Substitutions at the interface of a nanobody designed against cofilin

The target is cofilin from Gigasporaceae: MYKYILYKFSDDKTHFIIDKAVETTASDENDGTNYKKSYEKFYAEITIKKVPYFAVYDFDYEKLGEGHRKKIIFISWIPANADILNKFLSAASKQILVTKLDVSFQIQGIEAKDIVFETVLDKVRKLK

The starting nanobody, numbered sequentially along its chain, is: QVQLQESGGGLVQAGSSLRLACAATGSTSTFDFMGWYRQAPGKQRGMVAIISSRGLTTYADSVKGRFTISRDNAKNTVYLQMNSLKPEDTATYYCHAWNPGLSGYLDDDENYWGQGTQVTVSS

Backbone model:
Amino acid sequence: MYKYILYKFSDDKTHFIIDKAVETTASDENDGTNYKKSYEKFYAEITIKKVPYFAVYDFDYEKLGEGHRKKIIFISWIPANADILNKFLSAASKQILVTKLDVSFQIQGIEAKDIVFETVLDKVRKLK
Amino acid sequence: QVQLQESGGGLVQAGSSLRLACAATGSTSTFDFMGWYRQAPGKQRGMVAIISSRGLTTYADSVKGRFTISRDNAKNTVYLQMNSLKPEDTATYYCHAWNPGLSGYLDDDENYWGQGTQVTVSS
Repeated sequence: MYKYILYKFSDDKTHFIIDKAVETTASDENDGTNYKKSYEKFYAEITIKKVPYFAVYDFDYEKLGEGHRKKIIFISWIPANADILNKFLSAASKQILVTKLDVSFQIQGIEAKDIVFETVLDKVRKLK
Repeated sequence: QVQLQESGGGLVQAGSSLRLACAATGSTSTFDFMGWYRQAPGKQRGMVAIISSRGLTTYADSVKGRFTISRDNAKNTVYLQMNSLKPEDTATYYCHAWNPGLSGYLDDDENYWGQGTQVTVSS
């Protein structure tokens, strides 16, 4: 099982490719300390990308008073300094990829603060 | 068997207009994207304009304000209205239609190019 998968456009921008797929480890799911550590490895990797990327991430969190929860999330990273064509195609294709992957929960990042662990955690905890 | 057929190219004077059309035959579904690219001799093929199935558009800076892309989803046809043509617009214009797929899985990406139509703009 994968912890996360990174996608990007092919160089000719005609299709999506898998750039990286990372397998889940036992420590990824151990406790709340490890949940943040695992996410921050992913976060550090995606936020240095200078072109748009998409990710499907298996997000582990603690729901206060209810214990461990998991949520599959779709993260789009469309950095503000990416070129205009890349930003257009990525924005227009985001929903296409979301539909193909059947993931309902989406978060977009144009700068690193948009997708820090605490921001994602707050959004996921508001789900019923 | 999907085929893209361009039409509307030709030789025109600078300042004139042309309208290109590209019909996709052999497909029963709407393409996510359709667009026009162009290639002059000795140059790489470059994007001119792209339109999504929902009508979102983008243009190369060199044609912005002069060219307009549109599409008719019922006819699986994309159009390029080219106004105020300049000698620099001389190129072979290619139609492109595609549905982005996900490489490495059983998803079916579709990616088709037309044979090209020549546009020549004399001074």

Every structure and effect here comes from a computational prediction, and nothing has been measured in the lab.

Our first candidate makes the substitution I50S in the nanobody's CDR2, and it is predicted to weaken binding. The isoleucine rests against F88, on a target helix. With serine, the nanobody can no longer be placed reliably, perhaps because a small polar side chain covers that aromatic ring poorly.

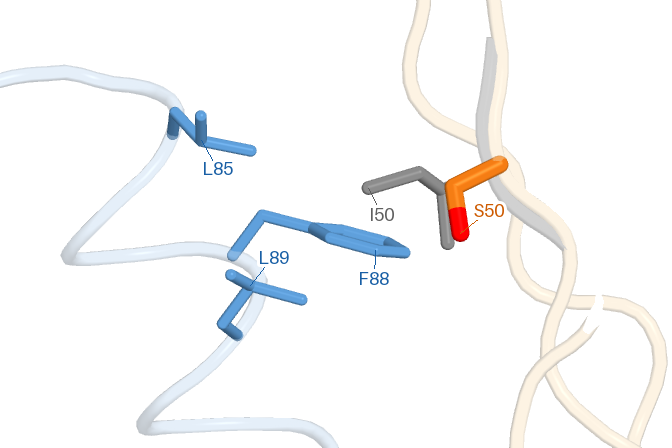
I50S is shown beside target L85, F88 and L89, with the old side chain gray, the new one orange and target residues blue. Only one of the repeated predictions is pictured each time, with dashes for its possible hydrogen bonds; only those that persist from model to model count as bonds in the text.

In CDR3, L102E+S103G is predicted to be deleterious. L102 lies against target Y7 and F16, while S103 touches target I17 and shares a backbone hydrogen bond with F16. The candidate has no dependable pose. Charge beside aromatic rings or a more flexible backbone could each be responsible.

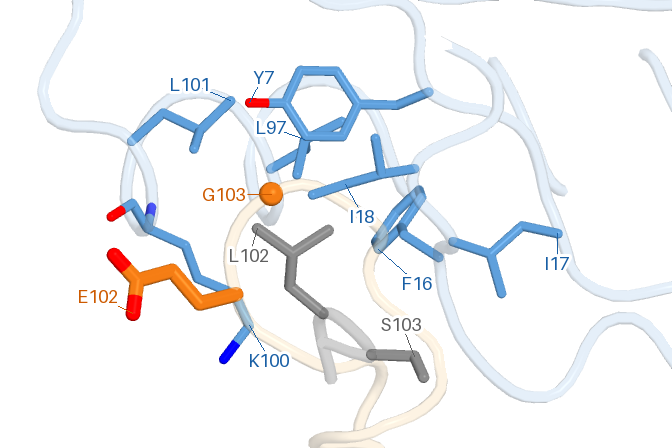
L102E+S103G is overlaid on the earlier pose, near target Y7, F16 and I17.

Next comes I50V+Y105E+E110H, which is predicted to strengthen binding greatly. Valine keeps the contact with target F88 and adds L85, and the nanobody's W98 now reaches target L89. Y105 only grazed target I18, and neither E105 nor H110 makes a lasting contact. A better hydrophobic fit at position 50 is plausible, but we cannot separate the three substitutions. All carry forward, and this becomes the current lead.

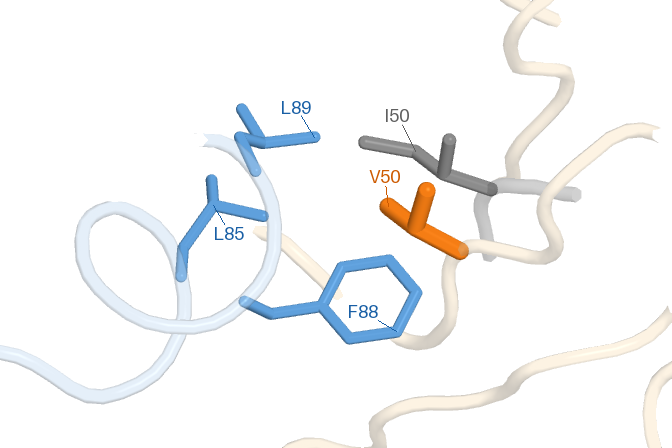
I50V appears with target L85, F88 and L89.

With F33D+S52R+L102P, the prediction is weaker binding. F33, in CDR1, spans target F88, L89, A92 and S93, whereas aspartate retains only F88. Arginine at 52 trades serine's glancing contact with target F88 for I84, and proline at 102 lets go of target Y7 and F16. The nanobody adopts a different pose, possibly because two hydrophobic anchors disappear together.

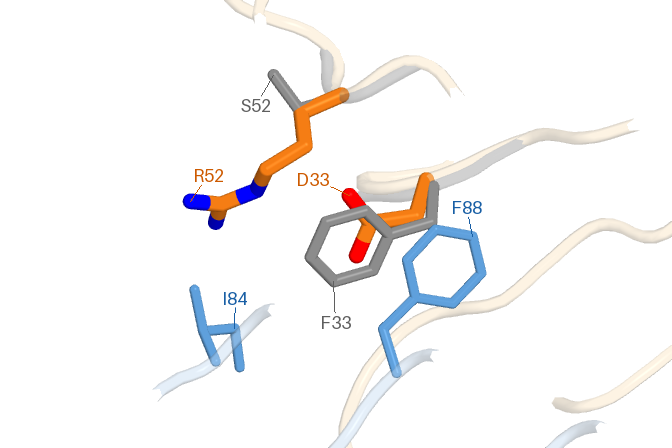
F33D+S52R is shown by target I84 and F88, with the old nanobody overlaid on the new pose.

Within CDR2, S52V+T57M+T58D is predicted to weaken binding sharply. In the current lead, T58 sits against target F88, which S52 and T57 merely brush. The new pose is too uncertain to read, though a carboxylate beside that ring is a reasonable suspect.

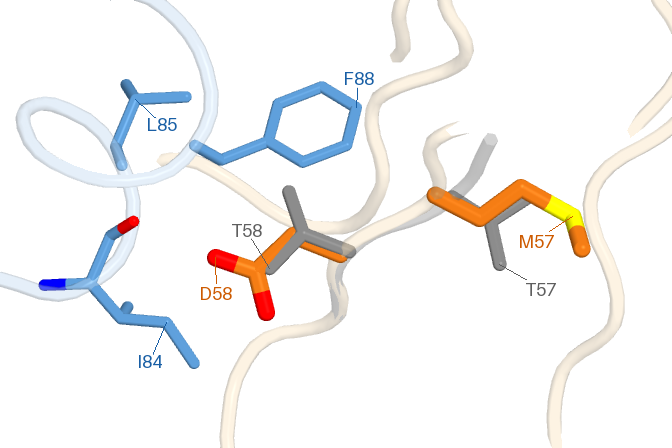
T57M+T58D is overlaid on the earlier pose beside target I84, L85 and F88.

Now take F33I alone, which is predicted to be strongly deleterious. The phenylalanine lies along the target helix from F88 to S93, and without it no reliable pose emerges. Isoleucine is hydrophobic too, so this position seems to need the ring's reach and flat shape.

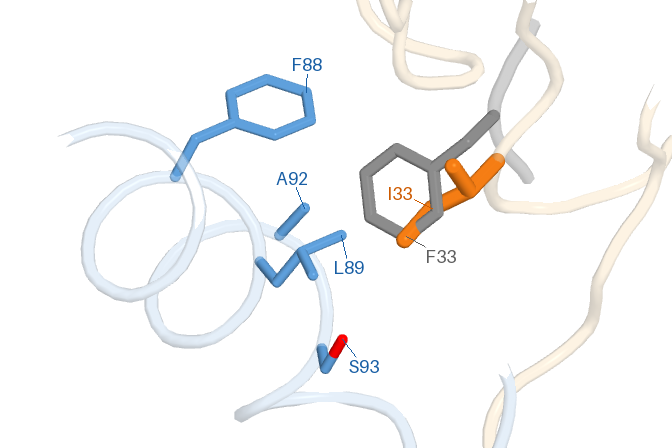
F33I is drawn with target F88, L89, A92 and S93.

For L56N+L102Y+S103A, binding is predicted to weaken. N56 still meets target F88, and A103 preserves serine's contacts with target F16 and I17. The visible change is at 102, where tyrosine leaves target Y7 and F16 for L97 and K100. It may be too large for leucine's niche, although added polarity at 56 could also matter.

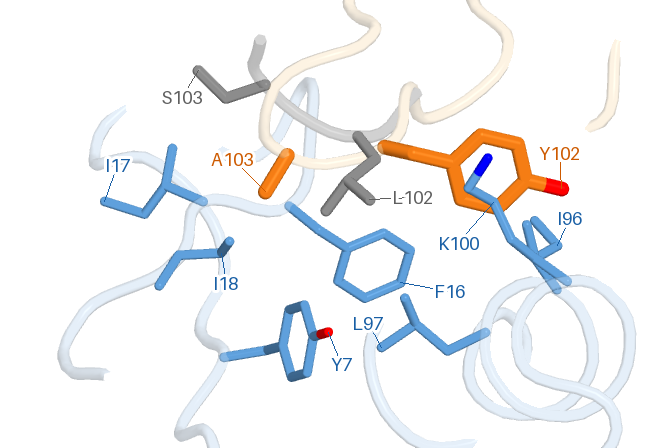
L102Y+S103A appears among target Y7, F16, I17, L97 and K100.

The pair V50A+N111D is predicted to weaken binding considerably. V50 covers target L85 and F88, and N111, in CDR3, touches target T14. The candidate cannot be placed with confidence. Alanine may be too short to fill valine's space, but the new charge at 111 might contribute.

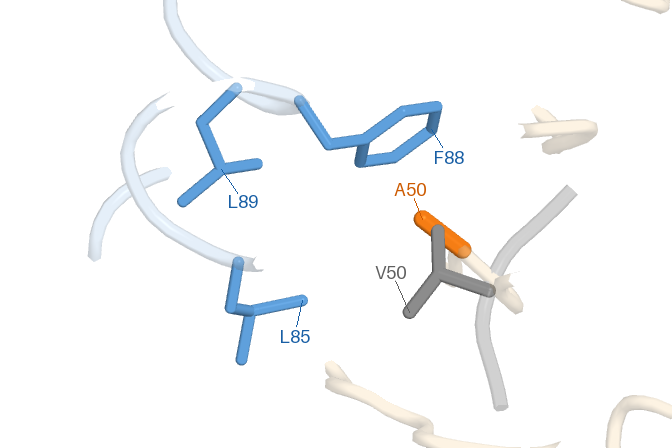
V50A is shown with target L85, F88 and L89.

We turn to S52F+T58F+P100S, predicted to be highly deleterious. S52 and T58 sit by target F88, while P100, in CDR3, rests on target F9 and F16. With no trustworthy new pose, we can only infer that two added rings crowd the helix, or that serine sacrifices proline's nonpolar contact.

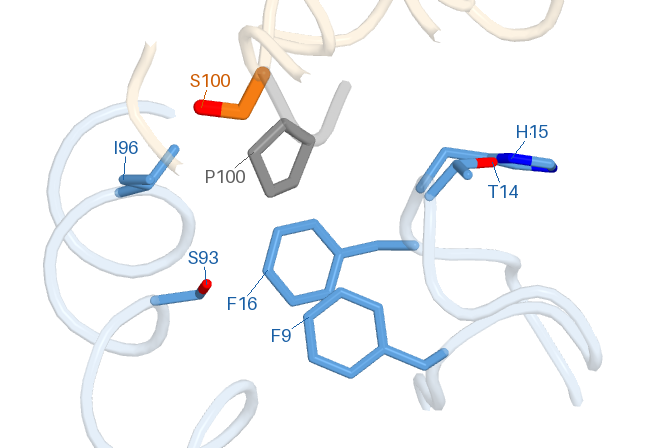
P100S is overlaid on the earlier pose near target F9, F16 and I96.

On its own, G101N is predicted to be neutral. The backbone hydrogen bond to target F16 survives, and asparagine adds a hydrogen bond to target K100, while the nanobody's F33 loses target S93. An extra hydrogen bond need not help, since both partners can also bond with water. We keep glycine.

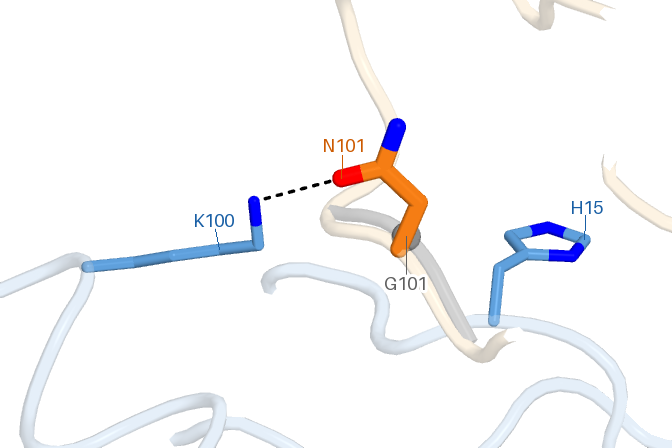
G101N is drawn beside target H15 and K100.

The combination Y59E+G101E+N111F is predicted to weaken binding. E101 keeps the backbone bond to target F16 and forms a salt bridge with target K100. Position 59 still skims target I84, and 111 still touches target T14. These contacts do not explain the loss.

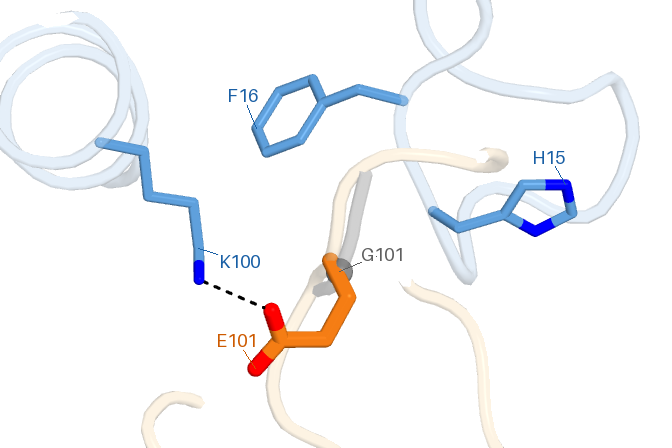
G101E appears with target H15, F16 and K100.

Then we have P100W, which is predicted to be beneficial. Where proline reached only target F9 and F16, tryptophan also meets K13, T14, H15, L89, S93 and I96. Its broad ring appears to fill the space between the target's strands, loop and helix. The nanobody's N111 also gains a hydrogen bond to target D12. In exchange, F33 loses target S93, V50 loses target L85, and W98 loses a hydrogen bond to the backbone of target K13. This candidate becomes the current lead.

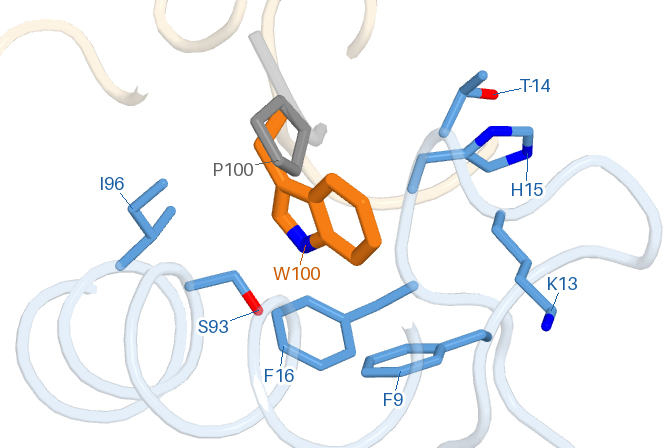
P100W is shown among target F9, K13, T14, H15, F16, S93 and I96.

Back in CDR2, T58L is predicted to weaken binding markedly. Threonine touches target F88, and leucine extends to I84 and L85 as well. However, the nanobody's framework residue M47 loses target L85, and N111 swaps its hydrogen bond to target D12 for contact with T14. Leucine may be displacing a neighbor that already serves the interface well.

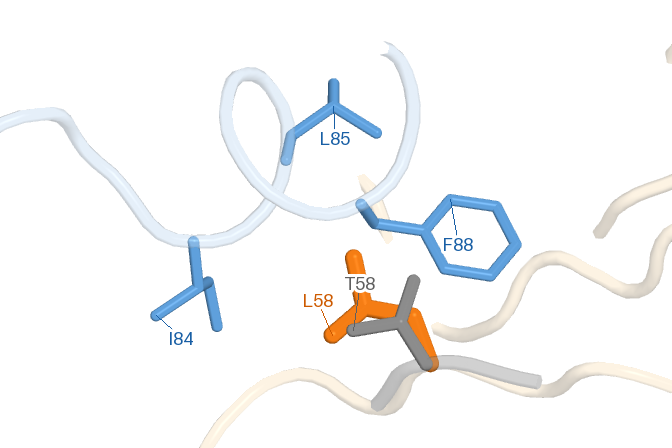
T58L is drawn with target I84, L85 and F88.

With S52K+L56W+W100Y, we get a strongly deleterious prediction. The pose shifts, and none of the new side chains holds a steady contact. Gone are L56's contact with target F88, the whole W100 patch and N111's hydrogen bond to target D12. Extra bulk in CDR2 and the smaller ring at 100 are both possible causes.

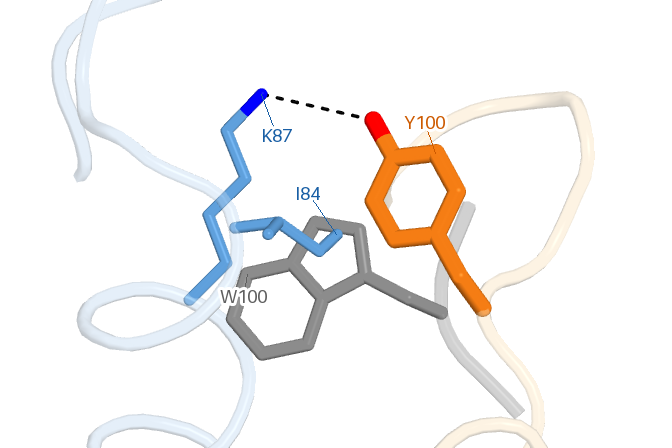
W100Y is shown with target I84 and K87, with the old nanobody overlaid on the new pose.

The substitutions S52T+S103A are predicted to strengthen binding. Threonine settles against target F88, which serine hardly reached, and N111 adds contact with target T14. Alanine keeps target I17 and the bond to F16, which needs only the backbone. Threonine's extra methyl group is an appealing explanation, though neither substitution is tested alone. Both join the current lead.

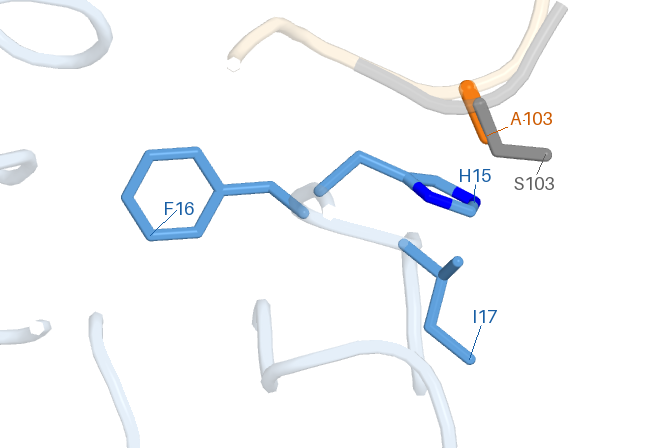
S103A appears beside target H15, F16 and I17.

For T58L+L102I+G104D, the prediction is much weaker binding. L58 again adds target I84 and L85 while M47 loses L85. Isoleucine at 102 keeps target F16 but exchanges Y7 for L97 and K100, and position 104 makes no stable contact either way. Given its earlier result alone, T58L probably accounts for some of the loss.

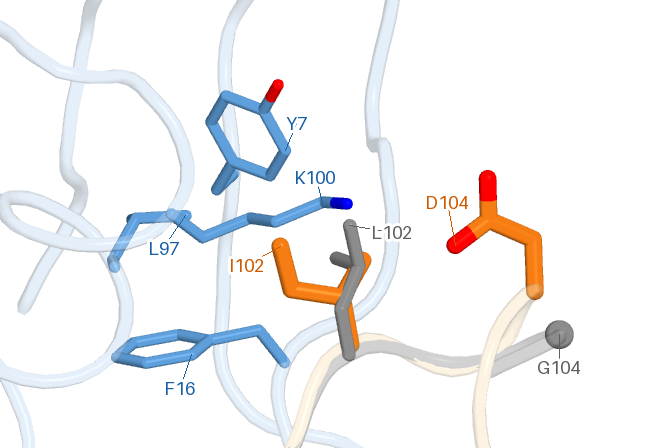
L102I+G104D is drawn with target Y7, F16, L97 and K100.

The best design overall therefore carries I50V+S52T+P100W+S103A+Y105E+E110H and is predicted to bind far more strongly than the start. Its sequence is: QVQLQESGGGLVQAGSSLRLACAATGSTSTFDFMGWYRQAPGKQRGMVAVITSRGLTTYADSVKGRFTISRDNAKNTVYLQMNSLKPEDTATYYCHAWNWGLAGELDDDHNYWGQGTQVTVSS

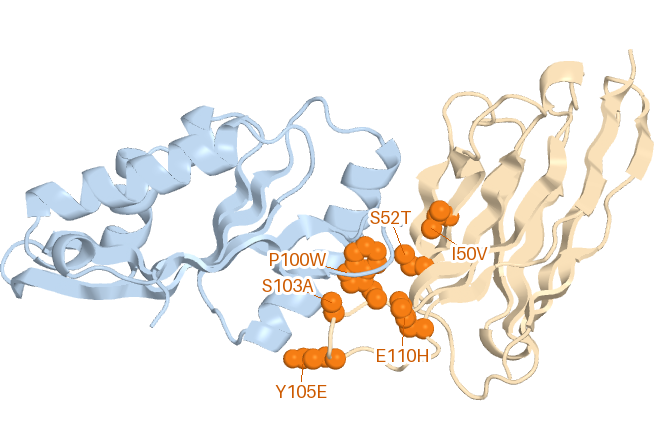
The final complex shows the target in pale blue and the nanobody in pale orange, with side chains that differ from the start as orange spheres.

So what does this cofilin want from a binder? Around target L85 and F88, the predictions favor a closely fitted, largely nonpolar surface: the nanobody's aromatic F33, medium-sized M47, V50 and L56, and compact threonines at 52 and 58. In CDR3, they favor tryptophan at 100, bridging the target's strands and helix, and leucine at 102 against target Y7 and F16. Small residues suffice at 101 and 103, whose backbones bond to target F16. In the final model, polar contacts complete the site, with N111 bonding to target D12 and E105 now forming a salt bridge with target K100.

The predictions argue against serine at nanobody position 50, isoleucine at 33 and leucine at 58. Less directly, because other substitutions come along, they discourage replacing L102 or putting charge or large rings beside target F88. Added contacts alone are a poor guide to predicted binding, so we should always ask what a new side chain displaces.